The target is an N-acetyltransferase from Bacteroidota.

Target sequence: MDNERIIVQLELSEQRGMFFIEKEGEKIAFMTFRYSDNFHIIVDHTRVNDTYRNKGYAKLLLEHMVNYAKKNQFIIIPVCSFVSYELSHNPDYKNLAKE

Starting minibinder sequence: SQEAREIRESIEWTLEDIADLERELRELERSGEAGSEKGRKRRRFIERDIRLLRERLRELEEELRKEEAAAQ

Backbone model:
Amino acid sequence: MDNERIIVQLELSEQRGMFFIEKEGEKIAFMTFRYSDNFHIIVDHTRVNDTYRNKGYAKLLLEHMVNYAKKNQFIIIPVCSFVSYELSHNPDYKNLAKE
Amino acid sequence: SQEAREIRESIEWTLEDIADLERELRELERSGEAGSEKGRKRRRFIERDIRLLRERLRELEEELRKEEAAAQ
Repeated sequence: MDNERIIVQLELSEQRGMFFIEKEGEKIAFMTFRYSDNFHIIVDHTRVNDTYRNKGYAKLLLEHMVNYAKKNQFIIIPVCSFVSYELSHNPDYKNLAKE
Repeated sequence: SQEAREIRESIEWTLEDIADLERELRELERSGEAGSEKGRKRRRFIERDIRLLRERLRELEEELRKEEAAAQ
């Protein structure tokens, strides 16, 4: 499998979105959110297959989630530990979590 | 049905998160570091996260019950 191109895909349903990375037809890493109200999304699950840990996939998924929230003017309510930590401690993300 | 499937997926992932945290807690207790200040802080975070996830799990189970009842 070639790591030169990592494609983050987005799957949307009526109430949920999922950013994910797929290899050989399997979602090896993903991050989900649900719409809370007109201006908030709850980011509640982050998964990285154990074999693919420490490759920056969770941070890449978060970058896409953050860009999505900015584009759609959503404030993120982080429910999982990874996202809560990153939004609290990365100055690039300072204005995206609940104020 | 798609909503019910999504709720069941969230339940499964929440159960996996709880199981992972419970395993981590057992490892911490087995390591002997649970008595250190760092170990006590880590135990508190793990226990808090488990409590919040169990409440989330109860909410998801309620949502699933309502979704399945509406389909009947």

Every structure and effect reported here comes from computational prediction, not from measurement.

The first design has glutamine in place of Ser10, on the binder's first helix, and is predicted to bind less strongly than the starting design, which serves as the running best. Ser10 only grazes the target's His45, and with glutamine the binder is not placed reliably. The longer side chain may not fit this arrangement, although so faint a contact explains little.

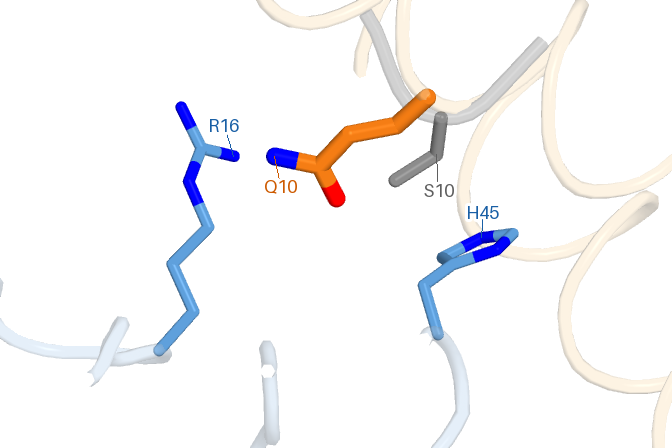
Glutamine in place of Ser10 near target Arg16 and His45, with the old side chain gray, the new one orange and the target's residues blue. In every panel, a dashed line is a polar contact in that particular model; only those that persist from model to model count as bonds in the text.

Relative to the running best, leucine in place of Ser10 with tyrosine in place of Asp49 makes a poorer predicted binder. Asp49, on the second helix, hydrogen bonds to the target's Ser81, and the variant has no dependable bound position. Losing that bond or crowding position 10 could be responsible.

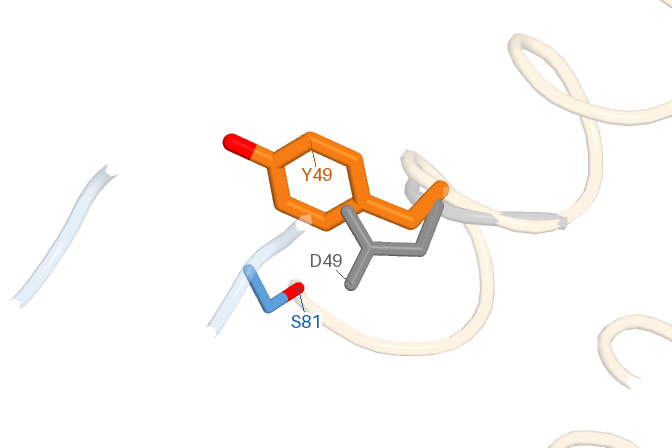
Tyrosine in place of Asp49, overlaid on the earlier pose, with target Ser81.

For phenylalanine in place of Trp13, the predicted call is worse. This first-helix tryptophan lies against the target's Arg16, Met18, Phe30, Thr32, His45 and Arg47, and makes a backbone hydrogen bond with Arg47. The variant's placement is uncertain, perhaps because a smaller ring, unaided, cannot cover so broad a patch of strands.

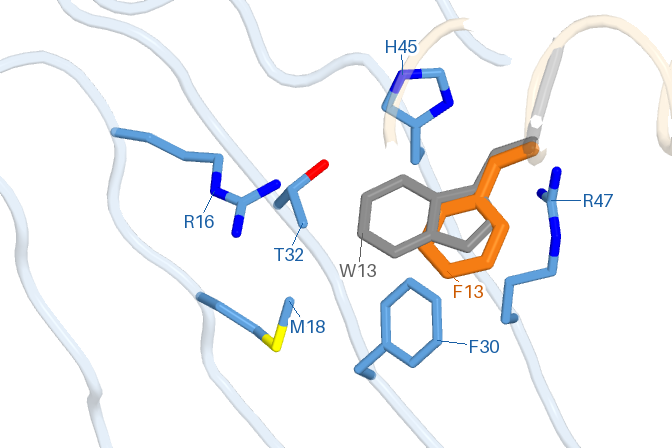
Phenylalanine in place of Trp13, overlaid on the earlier pose, with target Arg16, Met18, Phe30, Thr32, His45 and Arg47.

The design with aspartate in place of Glu3 is expected to bind less strongly than the running best. Glu3, near the start of the first helix, rests against the target's loop residue Gln15, and the variant finds no settled position. Since the charge is preserved, the shorter reach or aspartate's weaker preference for helices may matter.

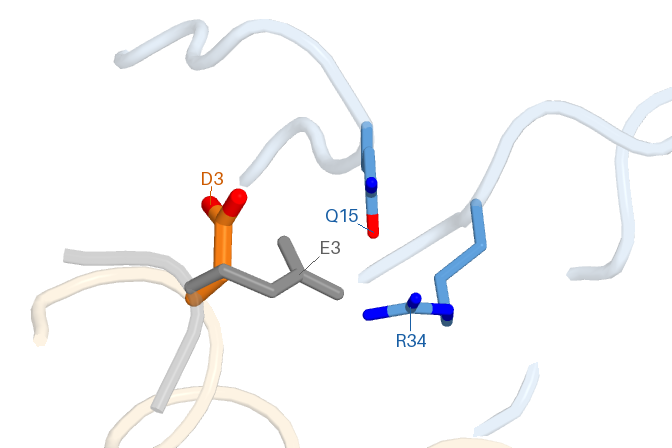
Aspartate in place of Glu3, with target Gln15 and Arg34.

Alanine in place of Arg42 and aspartate in place of Arg56, both on the second helix, yield a poorer binder in the model. Arg42 has no consistent partner, while Arg56 forms a salt bridge with the target's Asp44 despite lying near the target's like-charged Arg34. No trustworthy complex emerges. Aspartate might be repelled by Asp44, but its effect cannot be separated from that of the alanine.

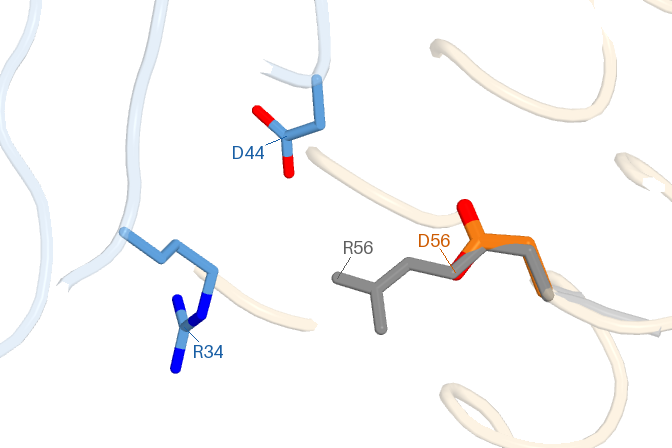
Aspartate in place of Arg56, overlaid on the earlier pose, with target Arg34 and Asp44.

With asparagine in place of Trp13, arginine in place of Glu16 and methionine in place of Arg56, the computed call is worse. The design gives up the large aromatic ring and the acid that pairs with the target's Arg47, along with the base that pairs with its Asp44. Any of these losses could account for its ill-defined placement, and the starting design remains the running best.

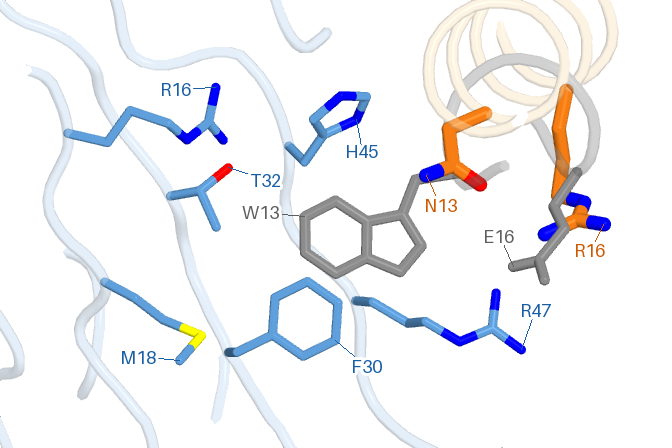
Asparagine in place of Trp13 and arginine in place of Glu16, with target Arg16, Met18, Phe30, Thr32, His45 and Arg47.

A design with methionine in place of Glu6, glutamine in place of Ser10 and histidine in place of Leu60 is predicted to bind more strongly than the running best. Glu6 hydrogen bonds to the target's Ser13 and touches its Arg16, whereas methionine spreads over Glu11, Ser13, Arg16 and Gly17. The binder's Gln10 hydrogen bonds to the target's Arg16 and Thr32. On the second helix, His60 brushes the target's Arg16, Arg34 and Asp44, where leucine had no steady partner.

The binder also shifts. Its Gln2 gains a hydrogen bond to the backbone of the target's Leu12, and its Glu3 gains bonds to Ser13 and the Glu14 backbone. Its Glu9 leaves the target's Arg16, and its Trp13 loses the packing with His45 and the backbone bond with Arg47. Gln10, unfavorable alone, is evidently accommodated in this setting. All three substitutions are carried forward.

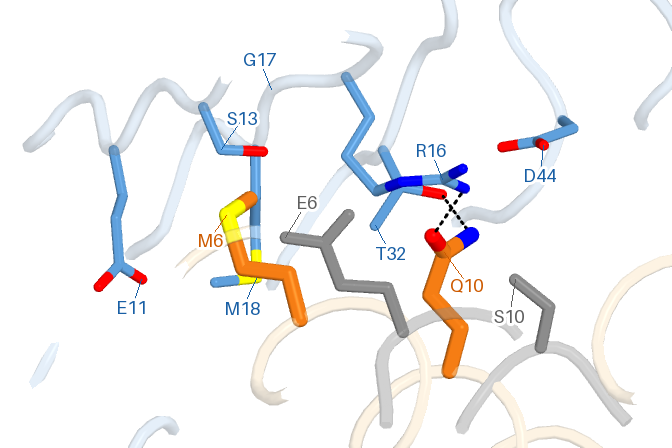
Methionine in place of Glu6 and glutamine in place of Ser10, with target Glu11, Ser13, Arg16, Gly17, Met18, Thr32 and Asp44.

Relative to this running best, glutamate in place of Met6 makes a far poorer predicted binder. Without the methionine lying across the target's strands, the binder has no reliable position. This single reversal shows that Met6 matters alongside Gln10 and His60, probably because a flexible, nonpolar chain can settle where a carboxylate would shed water and approach the target's Glu11.

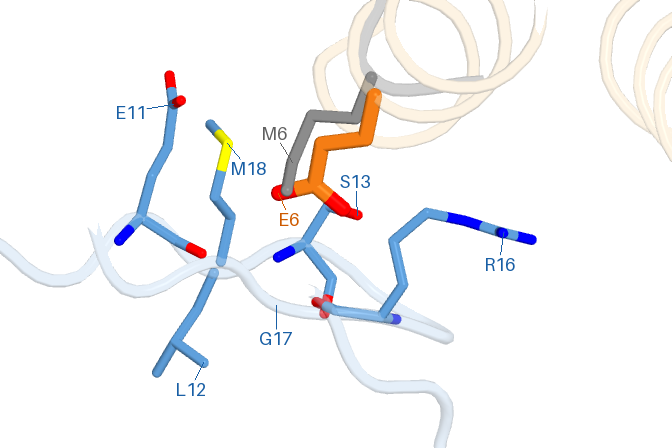
Glutamate in place of Met6, overlaid on the earlier pose, with target Glu11, Leu12, Ser13, Arg16, Gly17 and Met18.

For aspartate in place of Glu59, on the second helix, the predicted call is no appreciable difference. The shorter acid loses glutamate's salt bridge to the target's Arg34, and the binder's Asp20 also parts from the target's Arg47. These pairs seem to contribute little, as is common for salt bridges exposed to water. Glu59 is retained.

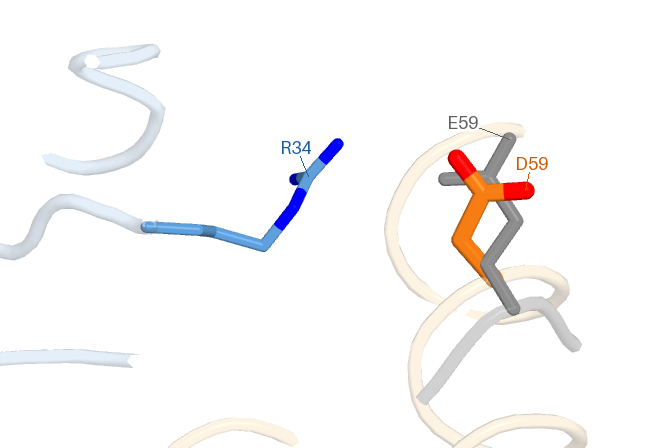
Aspartate in place of Glu59, with target Arg34.

The design with tryptophan in place of Glu3 and glutamate in place of Arg5 is expected to bind far less strongly than the running best. Glu3 now hydrogen bonds to the target's Ser13 and the backbone of Glu14 and Gln15, and forms a salt bridge with Arg16. The binder's Arg5 pairs with the target's Glu11. Tryptophan cannot reproduce that network, and the new glutamate would face another acid, so either could explain why no credible complex results.

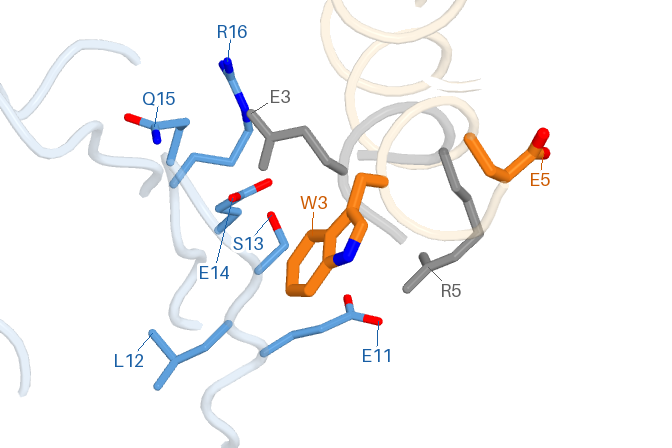
Tryptophan in place of Glu3 and glutamate in place of Arg5, overlaid on the earlier pose, with target Glu11 through Arg16.

Lysine in place of Glu3, glycine in place of Asp20 and phenylalanine in place of Arg56 make a far poorer binder in the model. Its placement is again uncertain. Lysine would bring positive charge to the target's Arg16, while glycine removes a salt bridge to the target's Arg47 and may loosen the first helix. Arg56 by now only skims the target's Asp44 and Val79. The charge reversal is a plausible cause, but it is not isolated.

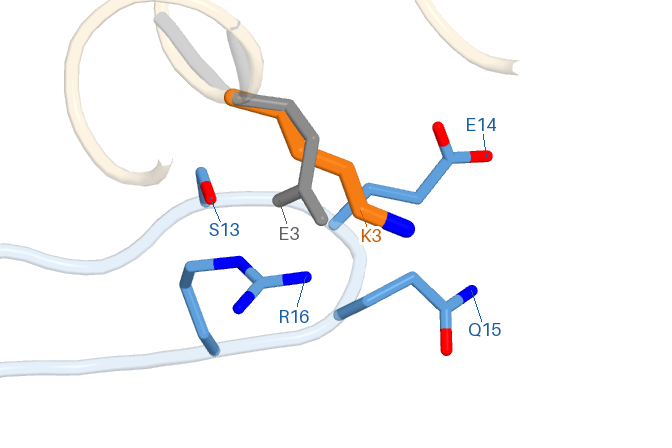
Lysine in place of Glu3, overlaid on the earlier pose, with target Ser13, Glu14, Gln15 and Arg16.

With phenylalanine in place of Trp13 and leucine in place of Thr14, the computed call is far better. Phenylalanine keeps the contacts that tryptophan has in the shifted arrangement, with the target's Met18, Lys27 and Phe30. Leucine packs against the target's His45, which threonine hardly reaches. The binder's Met6 adds contact with the target's Leu12, and its His60 settles against Arg34, although the Gln10 hydrogen bond to Arg16 and the Asp20 salt bridge to Arg47 disappear.

Phenylalanine was unfavorable in the starting design, so the smaller ring may suffice only after the shift or with leucine beside it. Neither substitution can be credited alone, and both are carried forward.

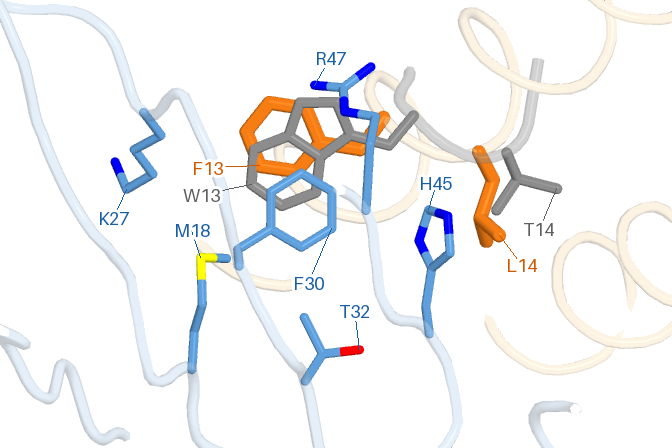
Phenylalanine in place of Trp13 and leucine in place of Thr14, with target Met18, Lys27, Phe30, Thr32, His45 and Arg47.

The design with glutamate in place of Leu53, on the second helix, is predicted to bind far less strongly than the running best. Both side chains touch the target's His45 only lightly, so the contacts do not explain the drop. A charge may be costly in a partly buried spot, or leucine may help hold the binder's helices together.

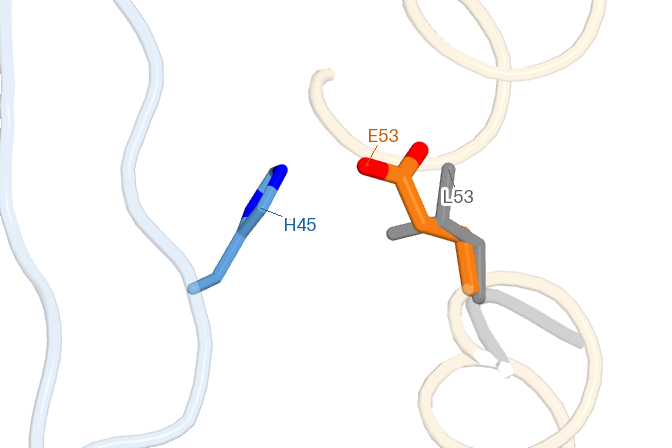
Glutamate in place of Leu53, with target His45.

Relative to the running best, valine in place of Arg56 makes a better predicted binder. Arginine packs against the target's Asp44 and Val79 but sits close to the positive charge of its Arg34. Valine keeps the Asp44 contact without that repulsion, and the binder's Leu53 now rests fully against the target's His45. A compact, neutral side chain may allow a closer approach. The earlier replacements here all came with other substitutions, so they do not contradict this reading. Val56 is carried forward.

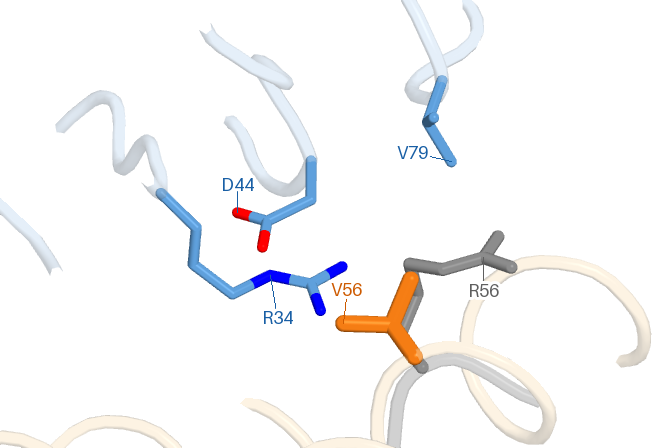
Valine in place of Arg56, with target Arg34, Asp44 and Val79.

For valine in place of Gln2, phenylalanine in place of Met6 and alanine in place of Glu9, the predicted call is far worse. Valine loses the hydrogen bond to the backbone of the target's Leu12. Alanine gives up a salt bridge to the target's Lys27, though it also removes a like charge near Glu11. Phenylalanine keeps methionine's partners and adds the target's Met18.

Elsewhere, the binder's Gln10 and Asp20 regain their polar contacts, but its Arg5, Phe13 and Glu16 part from the target's Glu11, Lys27 and Arg47, respectively. The added contacts apparently fail to offset the losses, and no one substitution can be blamed.

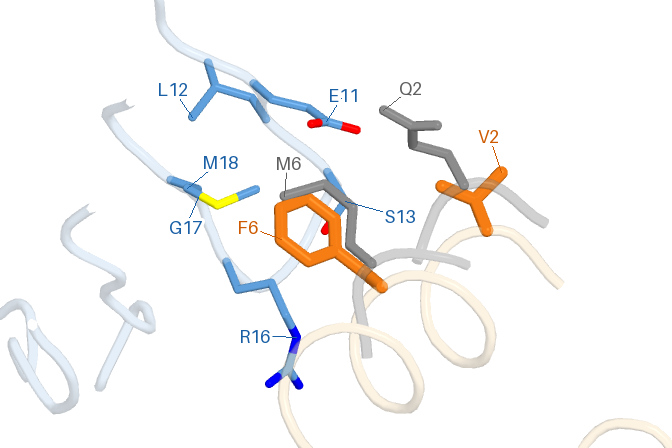
Phenylalanine in place of Met6 and valine in place of Gln2, with target Glu11, Leu12, Ser13, Arg16, Gly17 and Met18.

The design with tyrosine in place of Glu9 and methionine in place of Leu53 is expected to bind less strongly than the running best. Tyrosine trades the salt bridge with the target's Lys27 for packing against Met18, Lys27 and Phe30, and may compete with the binder's Phe13, which loses Met18. Methionine does not maintain leucine's contact with the target's His45. The binder's Arg5 and Met6 also lose the target's Glu11 and Leu12, respectively. Either substitution could be responsible.

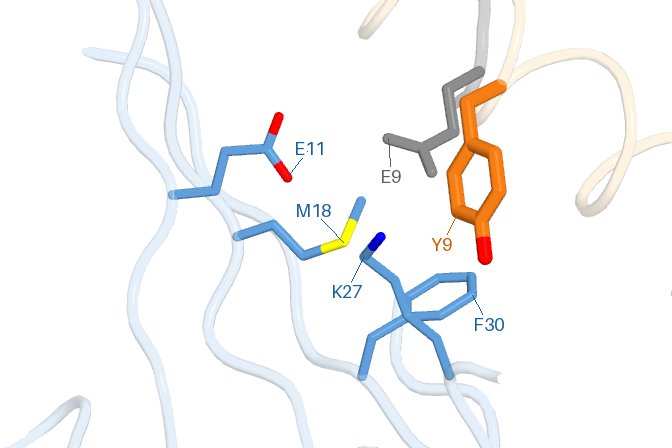
Tyrosine in place of Glu9, with target Glu11, Met18, Lys27 and Phe30.

The best design overall carries Met6, Gln10, Phe13, Leu14, Val56 and His60. Its complex is modelled with confidence, and it is predicted to bind far more strongly than the starting design.

Final sequence: SQEARMIREQIEFLLEDIADLERELRELERSGEAGSEKGRKRRRFIERDIRLLREVLREHEEELRKEEAAAQ

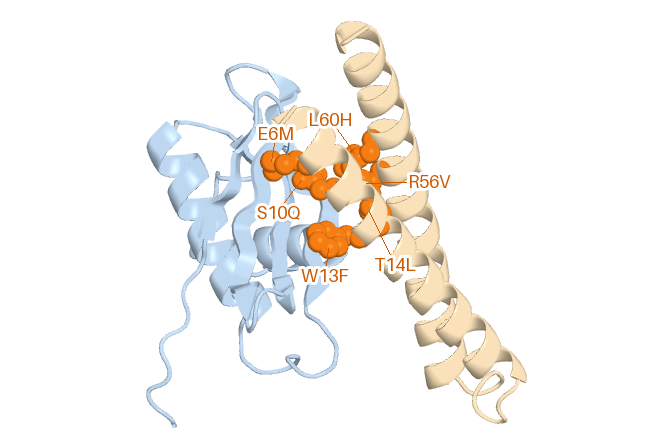
The final complex, with the target pale blue, the binder pale orange and the side chains that differ from the start as orange spheres.

Against this target, the predictions favor a helix that lays nonpolar side chains across the strands. These are methionine at binder position 6 over the target's Glu11 to Ser13, Arg16 and Gly17, phenylalanine at 13 against Met18, Lys27 and Phe30, and leucine at 14 against His45. The second helix adds leucine at 53, also against His45, and a small neutral residue at 56 beside Asp44. Gln10 and Phe13 suit the interface only in company with other substitutions.

Around this core, the predictions favor keeping the binder's Gln2 and Glu3 bonded to the target's Leu12 to Arg16 stretch. They also favor keeping the binder's Arg5 opposite the target's Glu11, its Glu9 opposite Lys27, and its Glu16 and Asp17 opposite Arg47, although much of that evidence comes from combined substitutions. The salt bridge from position 59 appears dispensable. They disfavor an acid at binder position 6 or 53, arginine at 56 beside the target's Arg34, replacement of Glu3, and added aromatic bulk that comes at the expense of existing contacts.